Nanobody design against a DUF86 domain-containing protein

The site on this bacterial DUF86 domain-containing protein is largely helical, and it mixes hydrophobic side chains with aspartates. A binder faces the problem of covering the greasy surface without burying those charges unpaired. All structures and binding effects described here are computed, and none has been measured.

Target sequence: MSHNPKVCFFDALTACEYIIEFTAGISFEQYLGDPKTRFAVERQFEILGEALNRIKKLSPELLNDVTDWQDIILFRNIVIHAYDRLNDGIVFDSAINDVPRLAEELKAILNILTEK

Starting nanobody (VHH): QVQLVESGGGLVQAGGSLRLSCAASGATDSLRIMTWFRQAPGKEREFVAAVWLNYGATTYLPSVKGRFTISRDNAKNTVYLQMSSLKPEDTAVYYCGGKLKDGSGFLFSADYWGQGTQVTVSS

Predicted complex (target, then binder):
Amino acid sequence: MSHNPKVCFFDALTACEYIIEFTAGISFEQYLGDPKTRFAVERQFEILGEALNRIKKLSPELLNDVTDWQDIILFRNIVIHAYDRLNDGIVFDSAINDVPRLAEELKAILNILTEK
Amino acid sequence: QVQLVESGGGLVQAGGSLRLSCAASGATDSLRIMTWFRQAPGKEREFVAAVWLNYGATTYLPSVKGRFTISRDNAKNTVYLQMSSLKPEDTAVYYCGGKLKDGSGFLFSADYWGQGTQVTVSS
């Protein structure tokens, strides 16, 4: 657990980078057939949401440049339990279409915080 | 830009059926997810069902699973919500939402919204 927003942003970015790595170059069909990758990606989405939630508690103004950060924190519920026996399509779609943009936003914020 | 227009709402007795339509127009090739939400008076907006346009994957609110079916007609840029075995607790304004490929964040929001269509289920 960290009290430093920089560490929380680093944890969030690291989770995004793992999600990108784990889904690089694979199709949705390959993802569905690979439970090891699915579990790993799901865990990284949980870590991502937890890191953003810590930033919200410590310094919520730093989230102003993170697009839809509230939805990212709540995404954990969609991944785990709330809406479908087959959440794999939602998770994969978000990994491919949302996480790369989020990673770039987090990198930009970290660069600003580190230059201080 | 995308415009979304819902239709098909109305008054129906419990156990009945309705089919809602959401016609999309404009830059519809930019859409990634189409979603049905509902909002009952005095309550927060609630996710109902979604379809991922590139994967065909669908997901449903647990309380409507097995009773509601989301589907689409690609030729007409229209998404449907077939509602059956309707209950009084399904009474709400139903909204169609559209999420862009490149402009929005995560699943709980839509970039474009329709005006809504009222569904009322009587006892």

Residues are numbered sequentially along each chain, without an antibody scheme. In the starting model, CDR1 offers Arg32 to the target's Asp93 and Asp98, CDR2 lies across the target's Phe28, Ile90, Phe92 and Asp93, and CDR3 covers the helical stretch from its Asp71 to Ile78. Each variant mutates the incumbent, the best nanobody so far, and is compared with it.

Variant 1. Arg32Lys/Phe106His is predicted to bind worse, and the starting design remains the incumbent. Arg32 in CDR1 forms salt bridges with the target's Asp93 and Asp98, while Phe106 in CDR3 rests on its Asp71, Ile72, Phe75 and Asp98. The variant has no reliable pose. Lysine lacks arginine's broad guanidinium group and histidine is more polar than phenylalanine, so either could be responsible.

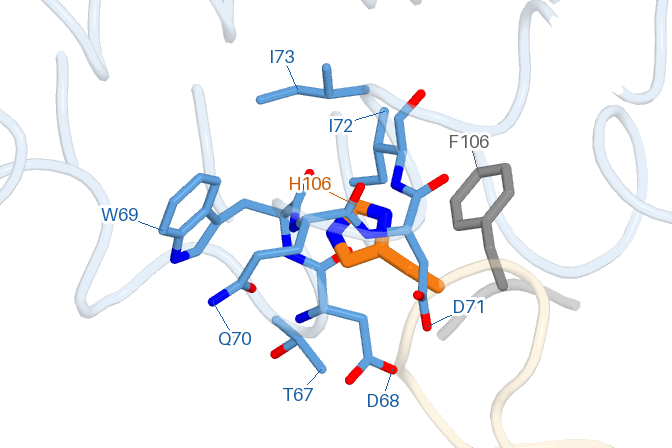
Phe106His, laid onto the earlier design's pose near target Asp68, Asp71 and Ile72, with the old side chain gray, the new one orange and target residues blue. The close-ups each come from a single predicted structure, whose polar contacts are dashed; some don't hold up in repeat predictions, and the text doesn't count them.

Variant 2. Asp29Ser is predicted to be neutral and is not kept. Neither side chain holds a steady contact from this CDR1 position. A hydrogen bond appears between the nanobody's Ser109 and the target's Asp68, without evident benefit.

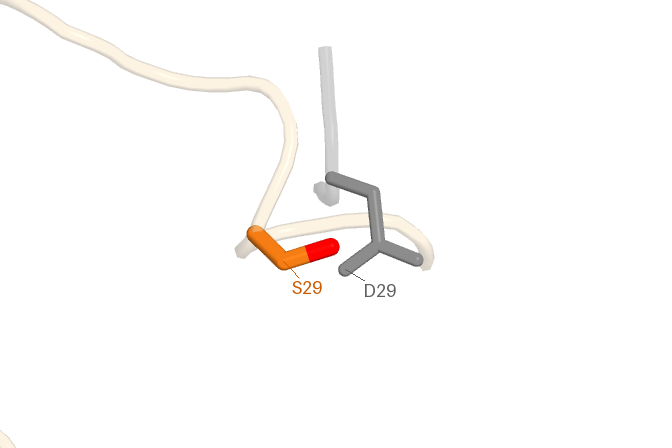
Asp29Ser, with no target residue close enough to draw.

Variant 3. Tyr55Trp/Phe106Tyr scores below the incumbent and is dropped. Tyr55 in CDR2 lies against the target's Phe28, Phe92 and Asp93, and Phe106 occupies the patch around its Ile72 and Phe75. Both replacements are aromatic, yet no dependable pose emerges. The larger ring at 55 or the added hydroxyl at 106 may fit poorly, but their effects cannot be separated.

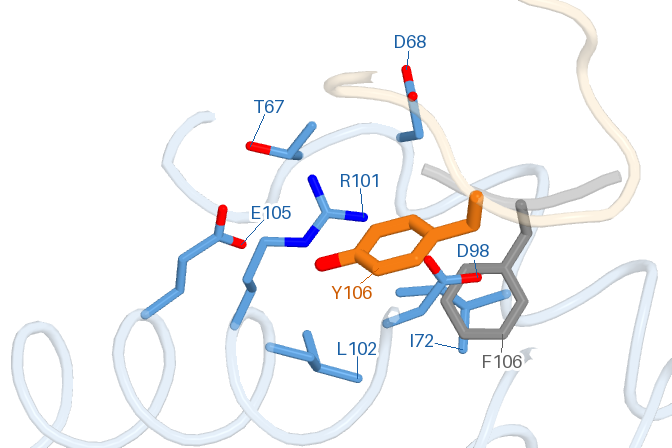
Phe106Tyr near target Asp68, Ile72, Asp98 and Leu102.

Variant 4. Gly56Asp is predicted to bind better and becomes the incumbent. This CDR2 position has no steady target contact before or after, and elsewhere the nanobody's Phe108 stops touching the target's Asp71. The contacts do not explain the gain.

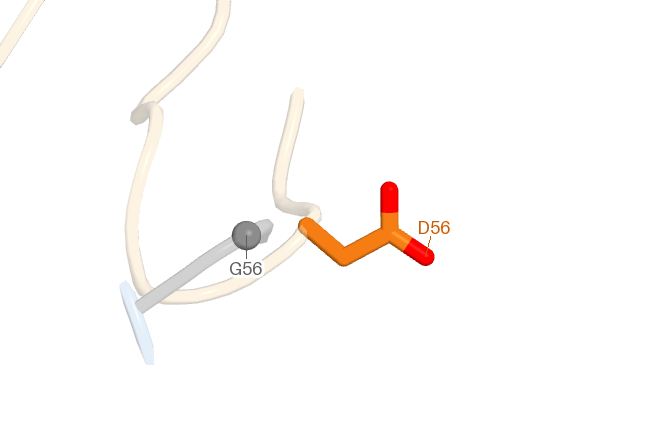
Gly56Asp, with no target residue within drawing range.

Variant 5. Arg32Thr is predicted to be severely damaging and is discarded. Although it sits near the like charge of the target's Arg101, Arg32 pairs with target Asp93 and Asp98 and leans on Asn97. With threonine, the complex cannot be modelled with confidence. A short, neutral side chain presumably leaves those aspartates without their partner.

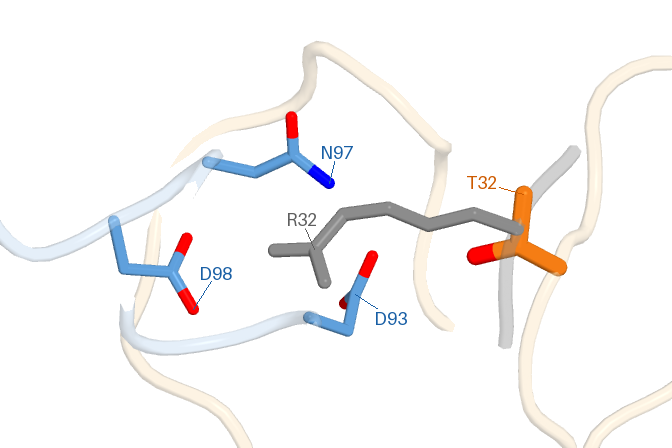
Arg32Thr beside target Asp93, Asn97 and Asp98.

Variant 6. Ile33Arg is predicted to be beneficial and joins Asp56 in the incumbent. In CDR1, Ile33 only grazes the target's Asp93, and Arg33 just brushes its Asp98. Meanwhile CDR3 gains contacts: Ser104 lies against and hydrogen-bonds to the target's Arg101, and the Gly105 backbone bonds to its Asp98. The benefit may come from this adjustment, or from added positive charge near an acidic surface.

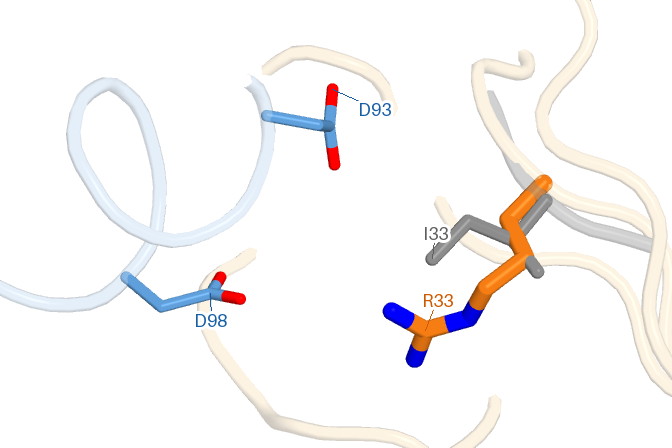
Ile33Arg with target Asp93 and Asp98.

Variant 7. Thr59Leu scores level with the incumbent, so threonine stays. Leucine keeps this CDR2 position's contact with the target's Ile90 and also reaches its Ile78, while the nanobody's Ala57 meets target Leu86. The extra hydrophobic contact brings no predicted advantage.

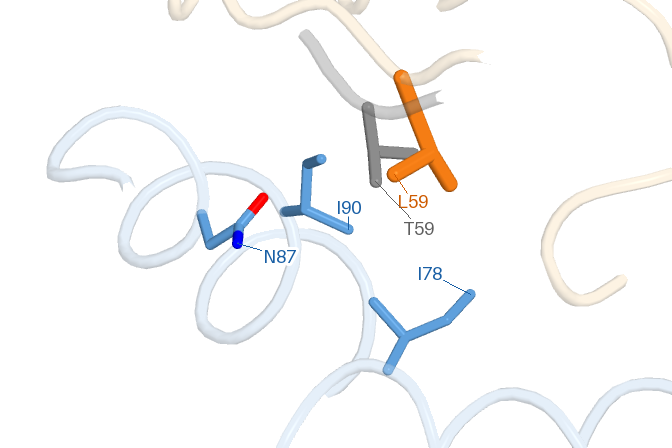
Thr59Leu among target Ile78, Asn87 and Ile90.

Variant 8. Phe106Leu is predicted to be tolerated, with no gain, and is not adopted. The phenyl ring touches the target's Phe45, Asp71, Ile72, Phe75, Ser94 and Asp98, whereas leucine touches its Ile72 and Leu102. The nanobody's Tyr55 and Thr59 also lose contact with target Phe92 and Ile90, respectively. That so much can be given up suggests that hydrophobic character matters more at 106 than the ring itself.

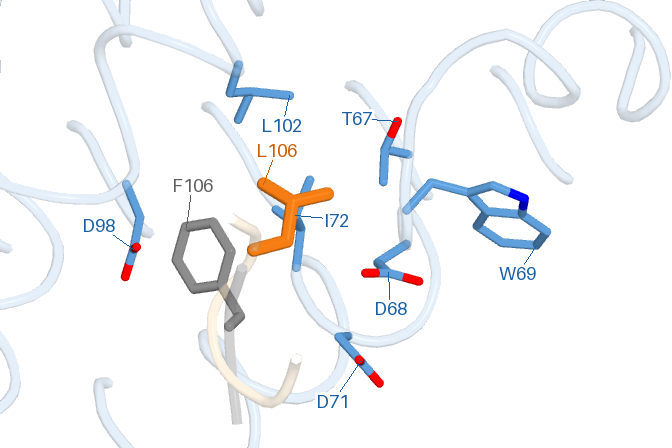
Phe106Leu near target Asp71, Ile72, Asp98 and Leu102.

Variant 9. Leu107Ile is predicted to bind far worse, leaving the incumbent unchanged. Leu107 in CDR3 sits against the target's Ile78, which isoleucine hardly reaches. Since the two are isomers, shape is the likely cause: branching next to the backbone may shorten the reach or strain the loop.

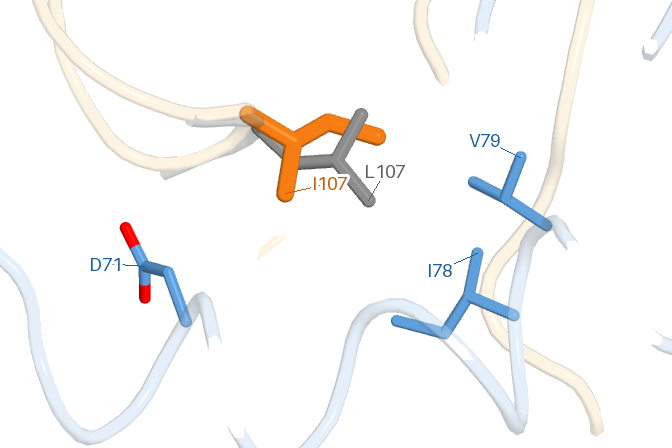
Leu107Ile with target Asp71, Ile78 and Val79.

Variant 10. Arg32Leu/Tyr55Leu scores far below the incumbent and is set aside. It removes both the charge that pairs with the target's Asp93 and Asp98 and the ring that covers its Phe28, Gly89, Phe92 and Asp93, and no trustworthy pose remains. Given variant 5, losing Arg32 could be enough, so little can be concluded about Leu55.

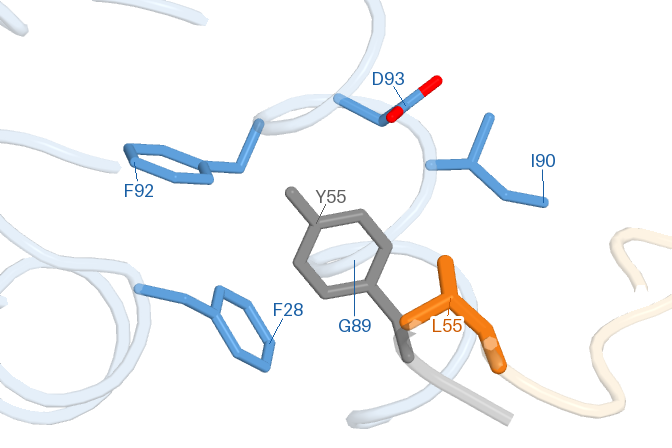
Tyr55Leu near target Phe28, Gly89, Ile90, Phe92 and Asp93.

Variant 11. Phe106Gln is predicted to be strongly deleterious, and phenylalanine is retained. The ring's contacts around the target's Phe45, Ile72 and Phe75 give way to an uncertain pose. Because leucine is tolerated at a similar size, polarity is the probable problem: an amide buried here would shed water with little in return.

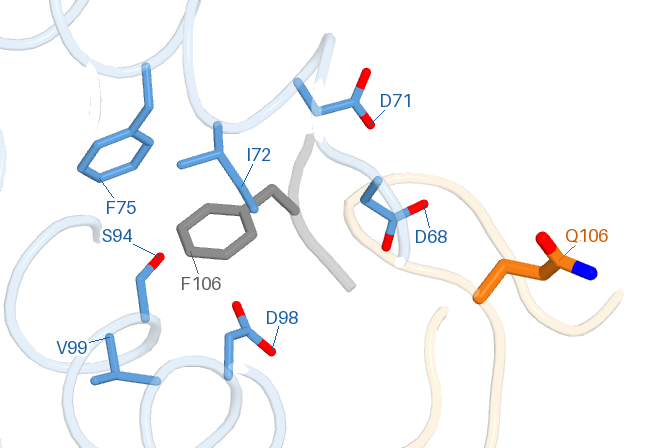
Phe106Gln, laid onto the earlier design's pose near target Asp71, Ile72, Phe75 and Asp98.

Variant 12. With Arg32Ser, the nanobody is predicted to bind much worse, and the mutation is dropped. Serine offers neither the length nor the charge for arginine's salt bridges to the target's Asp93 and Asp98, and again no reliable pose is found. The agreement with threonine suggests that this charge pairing anchors the complex.

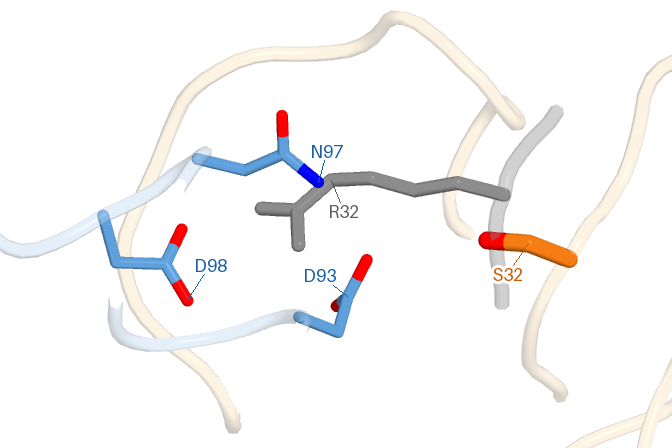
Arg32Ser beside target Asp93, Asn97 and Asp98.

Variant 13. Gly103Ser is predicted to be advantageous and is carried forward with Asp56 and Arg33. Gly103 in CDR3 skims the target's Asn97 and Asp98, and serine only skims Asp98. The neighbouring Ser104 trades its hydrogen bond to target Arg101 for one to the backbone of target Asn97. With so little direct contact, serine may act by restricting the loop's flexibility.

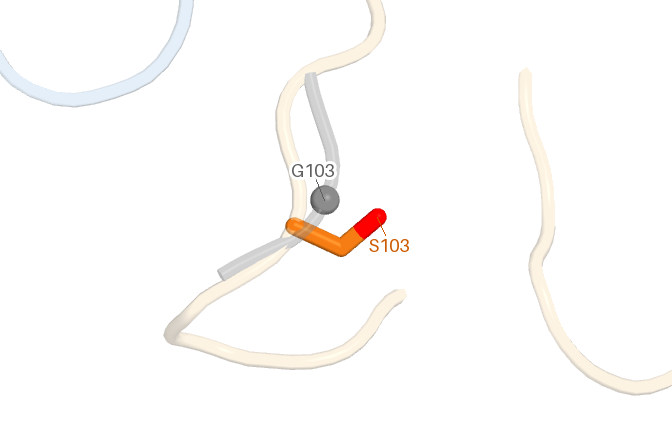
Gly103Ser, with no target residue near enough to show.

Variant 14. Asn54Asp makes essentially no difference to predicted binding, and asparagine stays. Neither residue has a lasting target contact from this CDR2 position, which may be why the added negative charge is tolerated.

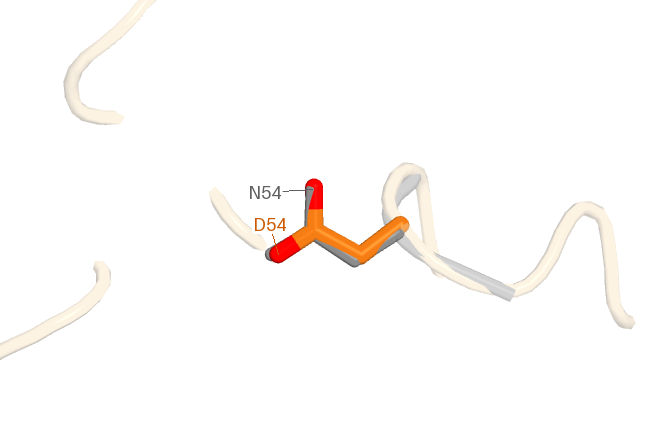
Asn54Asp, with no target residue close enough to appear.

Variant 15. Trp52Tyr/Phe108Asn scores above the incumbent and replaces it. In CDR2, tyrosine still lies on the target's Ile90 and Asp93 but loses tryptophan's hydrogen bond to Asp93. In CDR3, Phe108 rests on the target's Asp71 and Leu74, whereas Asn108 leaves Leu74 and hydrogen-bonds to Asp71, with the backbone also taking part. An amide plausibly suits that carboxylate better than a phenyl ring does, but neither mutation is tested alone, so the gain belongs to the pair.

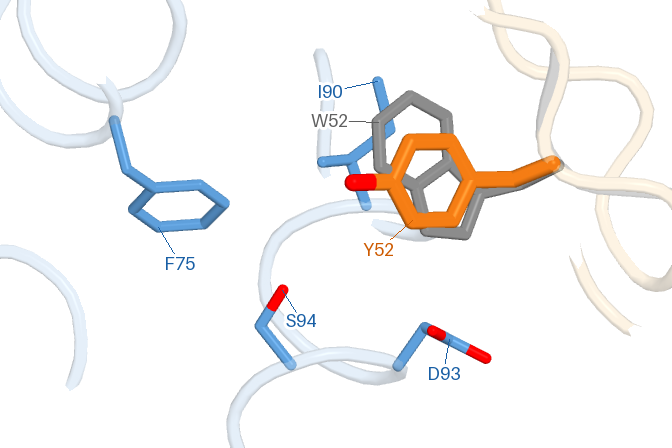
Trp52Tyr near target Phe75, Ile90, Asp93 and Ser94.

Variant 16. Tyr52Leu is predicted to be deleterious and is not kept. Leucine preserves the contacts with the target's Ile90 and Asp93 and adds Gly89, but its surroundings shift. The nanobody's Ala57 moves from target Ile90 to Gly89, Tyr55 loses target Gly89, and Leu107 loses target Leu74. New contacts from Thr59 to target Asn87 and from Phe106 to target Ser94 evidently do not compensate. An aromatic ring at 52, tryptophan or tyrosine, may support the surrounding fit better.

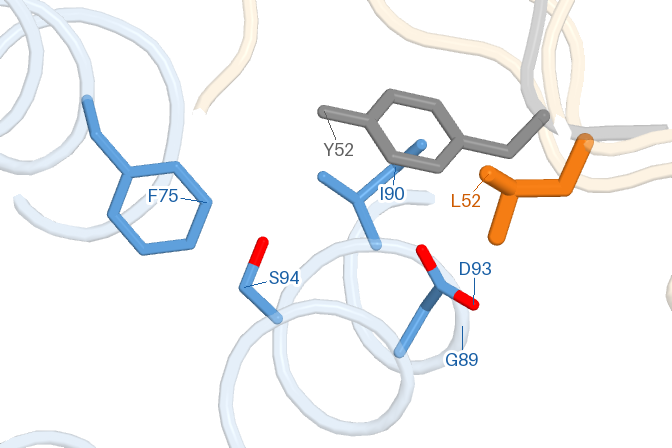
Tyr52Leu near target Phe75, Gly89, Ile90, Asp93 and Ser94.

The best design overall is variant 15, carrying Ile33Arg/Trp52Tyr/Gly56Asp/Gly103Ser/Phe108Asn. It is predicted to bind far better than the starting nanobody, and its interface is modelled with confidence.

Final nanobody: QVQLVESGGGLVQAGGSLRLSCAASGATDSLRRMTWFRQAPGKEREFVAAVYLNYDATTYLPSVKGRFTISRDNAKNTVYLQMSSLKPEDTAVYYCGGKLKDSSGFLNSADYWGQGTQVTVSS

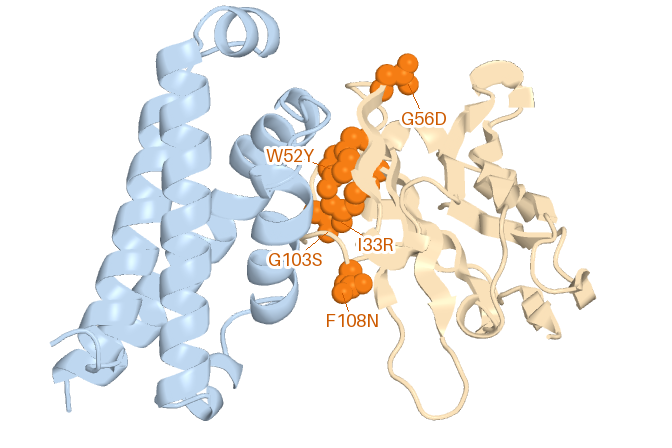
The whole final complex, with the target pale blue, the binder pale orange and side chains that differ from the start as orange spheres.

For this target, the predictions favor arginine at nanobody position 32, paired with target Asp93 and Asp98, and a hydrophobic side chain at 106, phenylalanine or leucine, against the patch around target Ile72. They favor leucine at 107, which finally rests on target Leu74 and Phe75, and an aromatic ring at 52 over target Ile90 and Asp93. Tyr52 is favored together with Asn108, a hydrogen-bonding partner for target Asp71. Tyr55 covers target Phe28 and Phe92, though it is never changed alone. The framework adds Phe47 and Pro62 against target Ile78, and Lys65 in a salt bridge with target Asp84, all untested by mutation.

The nanobody's Arg33, Asp56 and Ser103 each improve predicted binding with little or no direct contact, whereas a larger hydrophobe at 59 adds contact without benefit. The predictions argue against short, neutral residues at 32, a polar amide at 106, isoleucine at 107 and leucine at 52.